The starting design was a 71-residue minibinder that laid its first two helices against a transcriptional regulator from Enterobacteriaceae.

Target sequence (possibly one domain of the protein): MQLKDYLSQQRGNAKCLAKKLGISMPYLSQMASSTSAISPERAIEIERFTDGVVNRADCLPEKWMRIWPEYTPTNVCPVEGAQKRT

Starting binder sequence: SPAAAAERERELRFELSLFLDEVEDLDEESSEEDLRELIEFARYLNRKFRGDPRVLRGIRLFARKARRYAQ

Predicted starting complex, target first:
Amino acid sequence: MQLKDYLSQQRGNAKCLAKKLGISMPYLSQMASSTSAISPERAIEIERFTDGVVNRADCLPEKWMRIWPEYTPTNVCPVEGAQKRT
Amino acid sequence: SPAAAAERERELRFELSLFLDEVEDLDEESSEEDLRELIEFARYLNRKFRGDPRVLRGIRLFARKARRYAQ
Repeated sequence: MQLKDYLSQQRGNAKCLAKKLGISMPYLSQMASSTSAISPERAIEIERFTDGVVNRADCLPEKWMRIWPEYTPTNVCPVEGAQKRT
Repeated sequence: SPAAAAERERELRFELSLFLDEVEDLDEESSEEDLRELIEFARYLNRKFRGDPRVLRGIRLFARKARRYAQ
């Protein structure tokens, strides 16, 4: 699931995730809207705190294969660009 | 550019909706820290989307609700 969709899916998701990450809600919203980059470390934290609903491939769709070449997304996101290998 | 304006409109709707959700969840048990974080979020929205009537309306709603629980 995309981070933006997760934050909009249920009230309290954004506040809870921001607290767990130790960041402000504005900064989290900028990450979700792609205005601010998501670091690899934050992508792992987001994956953990969302129980894999928003995985590292969702956070870094263009970079995850290079950063984690052994990682295979087990996500529930059937049509995301993770299946694309350019 | 038109593409940049469309992106800014999508950002406004998204970020304002997160703020309004938190305003809706305010109650008498909300902490001072929660209120302070919402004040900072309101300031952020007002800086980023200057004078947008939807943002101003949301901030006024927050202020009205916050006064109710600050007594």

Along binder helix 1, E11 hydrogen-bonded to target T35, while F14, E15 and L18 covered a patch formed by target K4, L7, A14, S29 and A32. Binder D21, E24 and D25 gathered around target R11, and binder E22 met target K15 and M25. From helix 2, D34 formed salt bridges with target K15 and K19, while F41 and Y44 lay across target M25, P26 and Q30.

All structures and binding effects described here were predicted by computation, not measured in a laboratory.

## Variant 1: E11Y and E24Q

Binder E11 had hydrogen-bonded to target T35, and binder E24 had a salt bridge with target R11. Swapping both gave a predicted loss, so the starting design stayed. The tyrosine touched target S33 and bonded to its backbone, the glutamine hydrogen-bonded to R11, and binder F14 lost contact with target S29. Either swap could have been responsible.

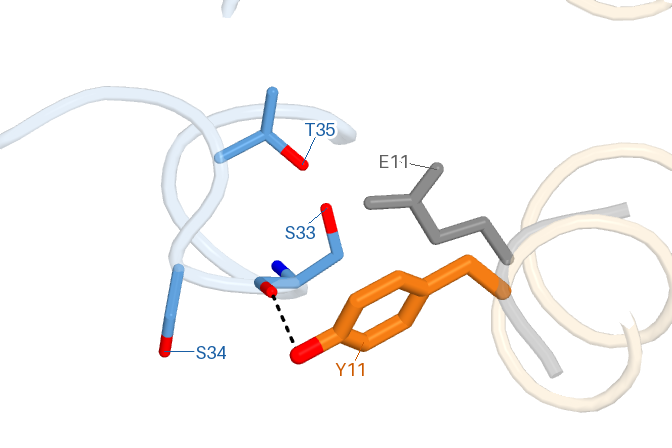
E11Y beside target S33, S34 and T35, with the old side chain gray, the new one orange and target residues blue. The close-ups each come from a single predicted structure, whose polar contacts are dashed; the description keeps to bonds found in a majority of the models.

## Variant 2: E11N and E15Y

This time binder E11, the partner of target T35, changed along with binder E15, which rested against target S29. The pair brought a predicted gain and was carried forward. N11 kept the bond to T35, while Y15 spread across target S29, Q30 and S33 and hydrogen-bonded to S33 and T35. Broader coverage may have helped, although neither swap was tested alone.

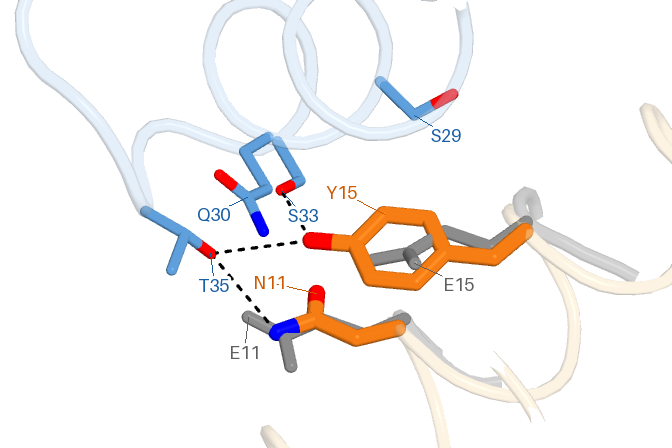
E15Y and E11N with target S29, Q30, S33 and T35.

## Variant 3: Y44F

On binder helix 2, Y44 lay against target P26 and Q30 and hydrogen-bonded to the latter. Removing its hydroxyl produced a predicted gain, and F44 joined the best design so far. The ring still touched both residues, which suggested that the hydrogen bond was dispensable, though the contacts did not explain the improvement.

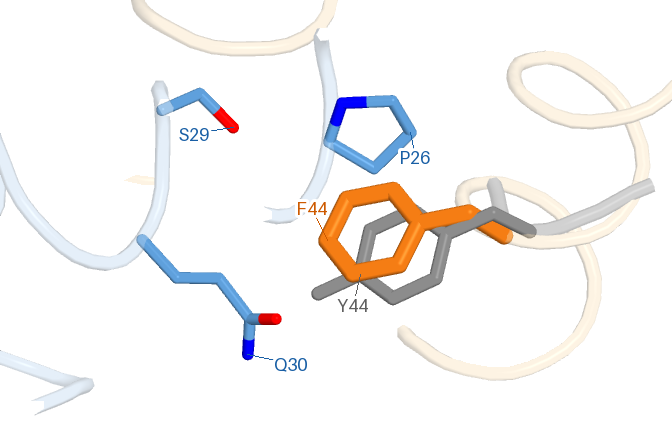
Y44F with target P26, S29 and Q30.

## Variant 4: R10E and L56E

Neither R10 on binder helix 1 nor L56 on helix 3 had a steady partner on the target. Predicted binding was about the same after the swaps, and they were dropped. E10 formed a salt bridge with target K4, E56 made no steady contact, and binder D25 lost its packing against target R11. Exposed salt bridges often add little, because water already accommodates both charges well.

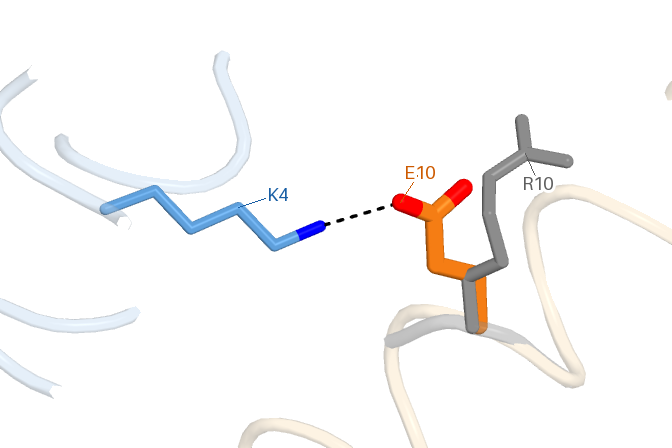
R10E with target K4.

## Variant 5: F14K

Lysine replaced binder F14, whose ring sat among target K4, L7, S29 and A32. The predicted loss was large, and F14 was retained. The variant could no longer be placed reliably on the target. A flexible, charged side chain was probably a poor substitute for a ring covering nonpolar surface, especially near the positive K4.

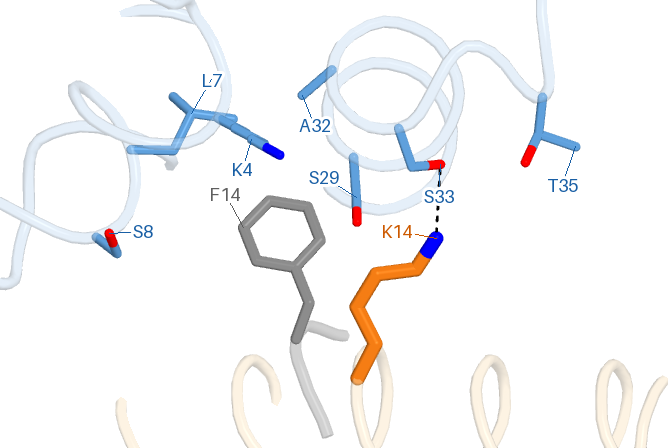
F14K with target K4, L7, S29, A32 and their neighbors.

## Variant 6: L18H and E24D

Binder L18 touched target L7 and A14, while binder E24 leaned against target R11. Changing them together caused a large predicted loss, and both swaps were discarded. H18 reached L7 but not A14, and D24 formed a salt bridge with R11. That arginine also gained a backbone hydrogen bond from binder D21 and lost its packing with binder D25. A polar histidine on a nonpolar patch seemed the likelier cause, though it was not isolated.

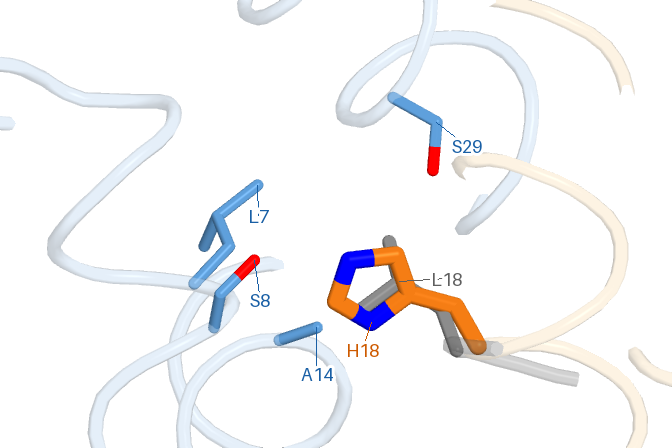
L18H with target L7, S8, A14 and S29.

## Variant 7: F14T and K48L

These swaps replaced binder F14, nestled among target K4, L7, S29 and A32, and binder K48, which only grazed target Q30 and T35 from helix 2. A large predicted loss followed, and neither was kept. T14 and L48 both lacked steady contact with the target. Threonine was probably too short to fill the ring's place, in keeping with F14K, although K48L may have contributed.

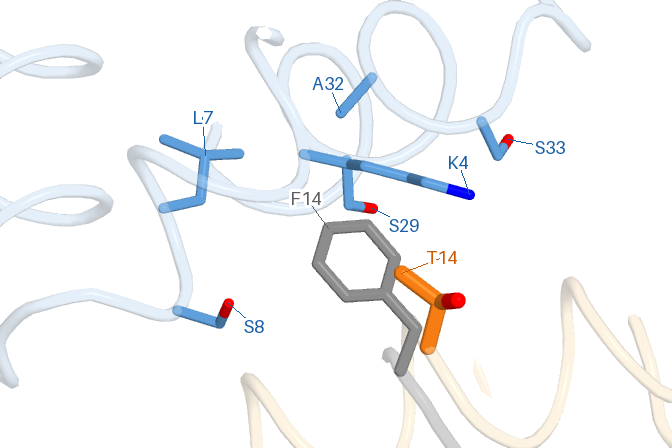
F14T with target K4, L7, S8, S29, A32 and S33.

## Variant 8: D21N

Binder D21 lay against target R11, and asparagine offered a similar shape without the charge. The prediction hardly moved, so D21 stayed. N21 made the same contact, suggesting that a negative charge was not needed here, perhaps because other acidic binder residues were close by.

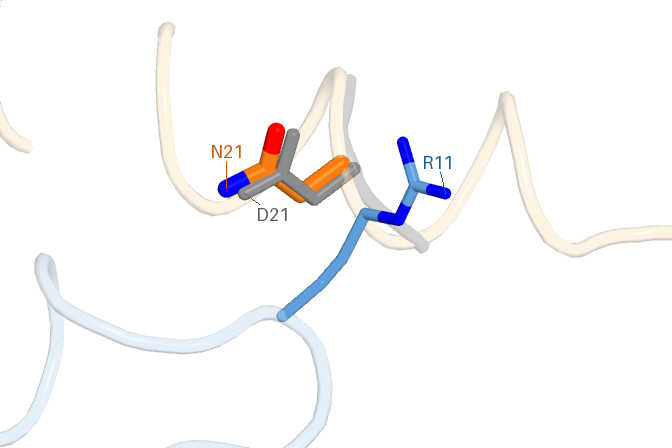
D21N with target R11.

## Variant 9: Y15M

Methionine replaced binder Y15, which covered target S29, Q30 and S33 and hydrogen-bonded to S33 and T35. There was no clear predicted gain or loss, and Y15 remained. M15 touched S29 and Q30 without those bonds, and binder D25 lost its packing against target R11. Reaching across this surface may therefore have mattered more than hydrogen bonding to it.

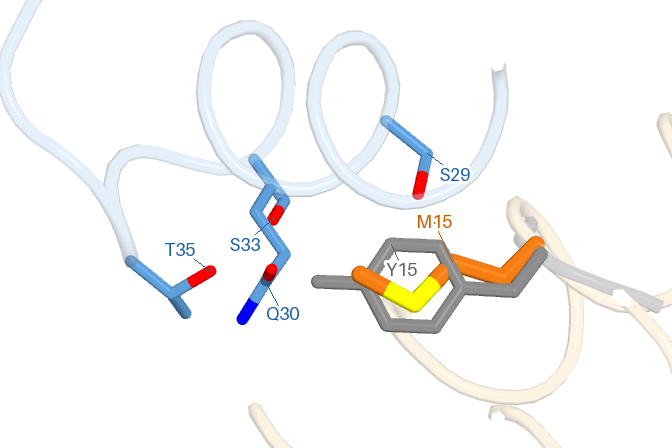
Y15M with target S29, Q30, S33 and T35.

## Variant 10: L18A

Binder L18, in contact with target L7 and A14, was shortened to alanine. This single swap gave a large predicted loss and was rejected. Binder A18 had no steady target contact, while target R11 again gained a backbone bond from binder D21 and lost its packing with binder D25. Together with the histidine variant, this suggested that position 18 needed both reach and nonpolar character.

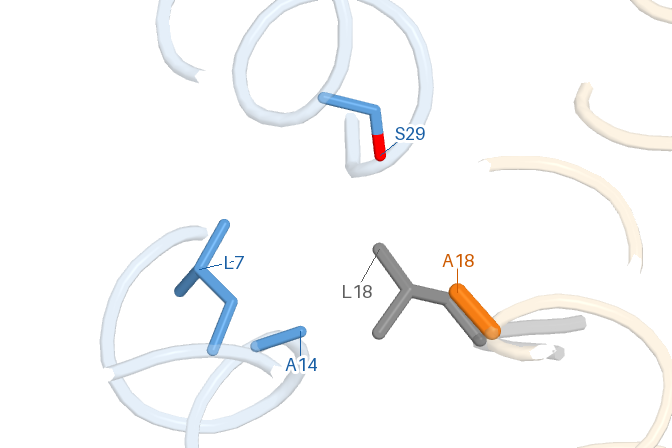
L18A with target L7, A14 and S29.

## Variant 11: E7R and E37M

E7 on binder helix 1 and E37 on helix 2 both lacked lasting contact with the target. Their replacement yielded a predicted gain, and both swaps entered the best design so far. R7 remained unengaged, but M37 settled against target K15, K19 and M25. Target K15 also gained a salt bridge with binder E22 and packing with binder D34. Methionine plausibly suited M25 and the hydrocarbon stems of the lysines, although a contribution from E7R could not be excluded.

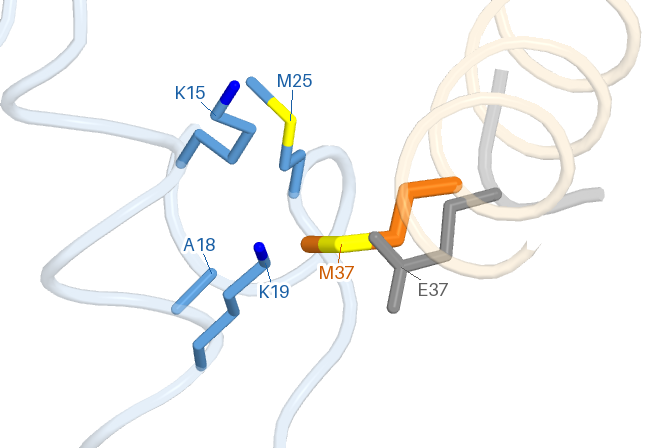
E37M with target K15, A18, K19 and M25.

## Variant 12: P53R

Arginine replaced P53, a residue of binder helix 3 with no regular target partner. Predicted binding was essentially unchanged, and the proline stayed. R53 found no partner either, presumably because it lay too far from the interface.

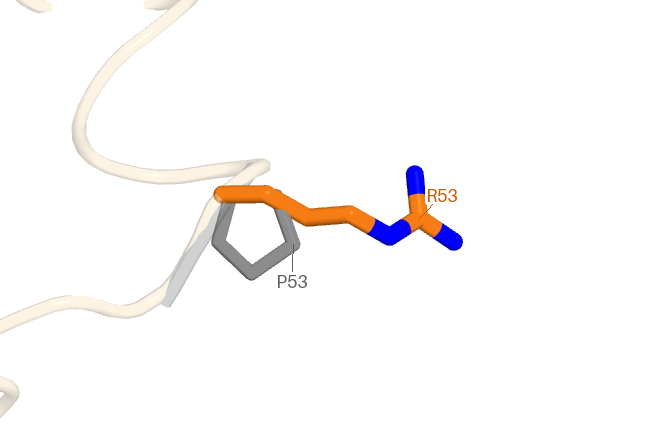
P53R, with no target residue near enough to be drawn.

## Variant 13: R43A

Binder R43, on helix 2, had no stable contact with the target before being trimmed to alanine. The swap was roughly neutral in the prediction and was not adopted. A43 was equally uninvolved, a reminder that neighbors along a helix, such as positions 43 and 44, point in different directions.

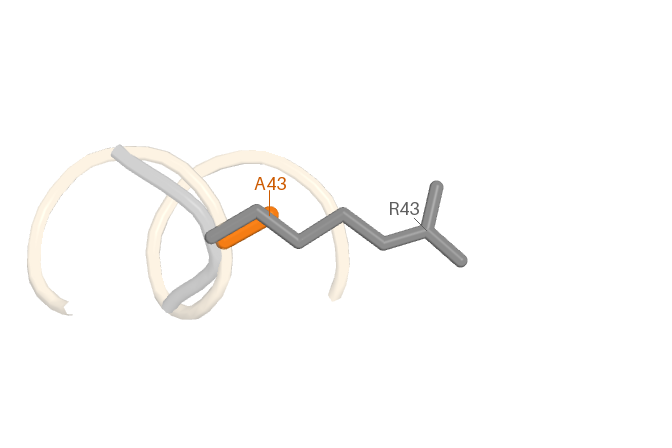
R43A, with no target residue close enough to show.

## Variant 14: D25L and F41K

Binder D25 had a salt bridge with target R11, and binder F41 rested on target M25 and P26. The double swap led to a large predicted loss and was set aside. No dependable binding arrangement emerged, so new contacts could not be assigned. Removing a charge pair and putting lysine against a nonpolar surface were both plausible causes.

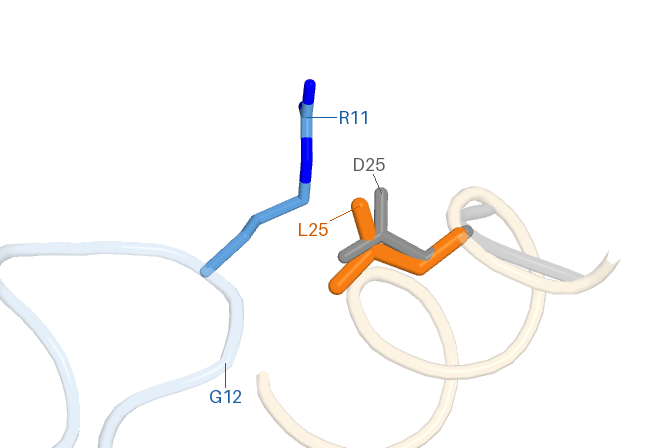
D25L near target R11 and G12, with the variant laid onto the earlier design's pose.

## Variant 15: D21N and F44Y

Binder D21 touched target R11, and binder F44 touched target P26 and Q30. With both swapped, predicted binding stayed about level, and the best design so far stood. N21 still met R11, while Y44 touched P26 and hydrogen-bonded to Q30. Binder E22 shifted toward target G12 and A14, giving up its salt bridge with target K15 and its contact with M25. The earlier advantage of phenylalanine at position 44 thus seemed to depend on the surrounding sequence.

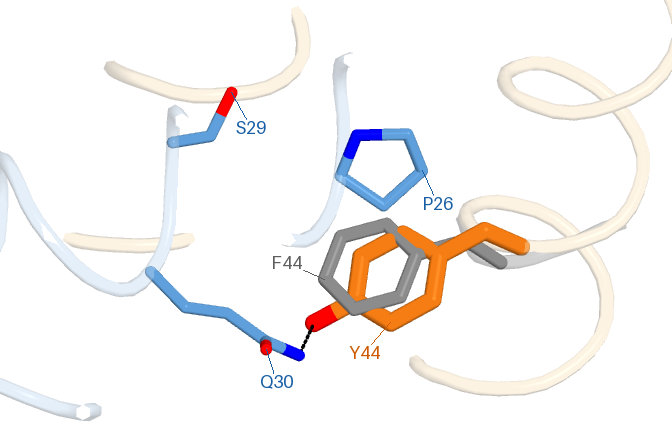
F44Y with target P26, S29 and Q30.

## Variant 16: E22Q and F41I

Binder E22 bonded to the backbone of target G12, formed a salt bridge with target K15 and touched M25, while binder F41 covered target M25 and P26. The outcome was a large predicted loss, and neither swap was kept. I41 still reached both partners, but Q22 retained only M25. Binder D34 and M37 lost their hold on target K19, D34 lost its packing against K15, and binder R10 came near the like-charged target K4. The missing charge or the smaller, branched isoleucine may have unsettled the interface, but their effects could not be separated.

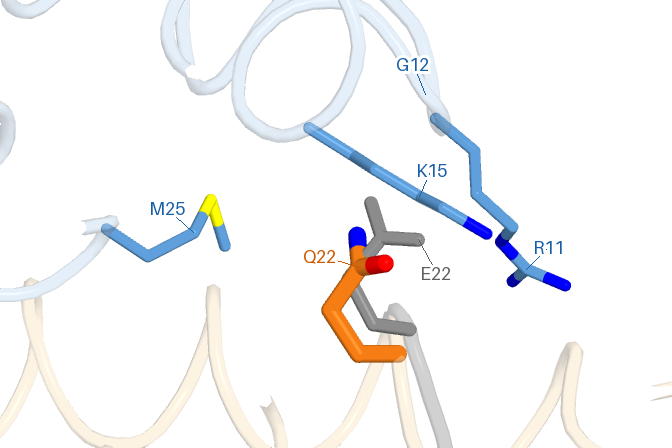
E22Q with target R11, G12, K15 and M25.

## The final design

The overall best was variant 11, which carried E7R, E11N, E15Y, E37M and Y44F. It showed a large predicted gain over the start, with a confidently modelled interface.

Final binder sequence: SPAAAARRERNLRFYLSLFLDEVEDLDEESSEEDLRMLIEFARFLNRKFRGDPRVLRGIRLFARKARRYAQ

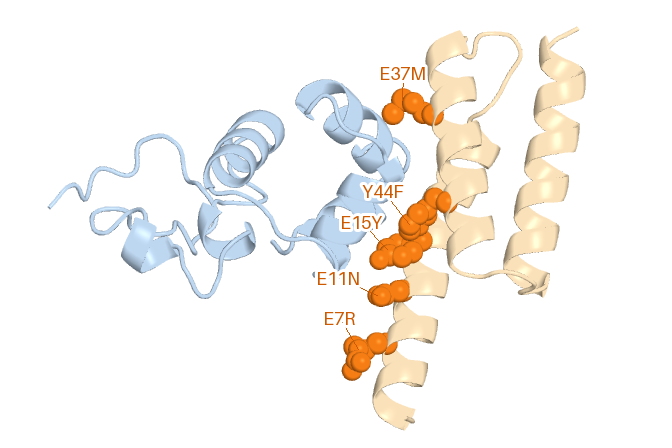
The final complex, with the target pale blue, the binder pale orange and side chains that differ from the start as orange spheres.

## What the target wanted from a binder

The predictions favored bulky nonpolar side chains at binder positions 14 and 18, with phenylalanine beside target L7 and A32 and leucine against target L7 and A14. These had the clearest support, since a single swap at either caused a large predicted loss. At binder position 15, tyrosine and methionine served about equally across target S29 and Q30.

On helix 2, the favored design placed M37 against target K15, K19 and M25, and F41 over target M25 and P26, although both positions were tested only in paired swaps. An aromatic ring at binder position 44 covered target P26, with no need for a hydroxyl. Around these contacts, acidic binder residues met the target's positive charges: E22 with K15, D25 with R11, and D34 with K15 and K19. Their individual worth was not isolated, whereas the charge on binder D21 appeared dispensable.

The predictions argued against short or charged replacements for the nonpolar anchors, and against changing F41 together with E22 or D25. Swaps away from the interface, at binder positions 43 and 53, offered no predicted benefit.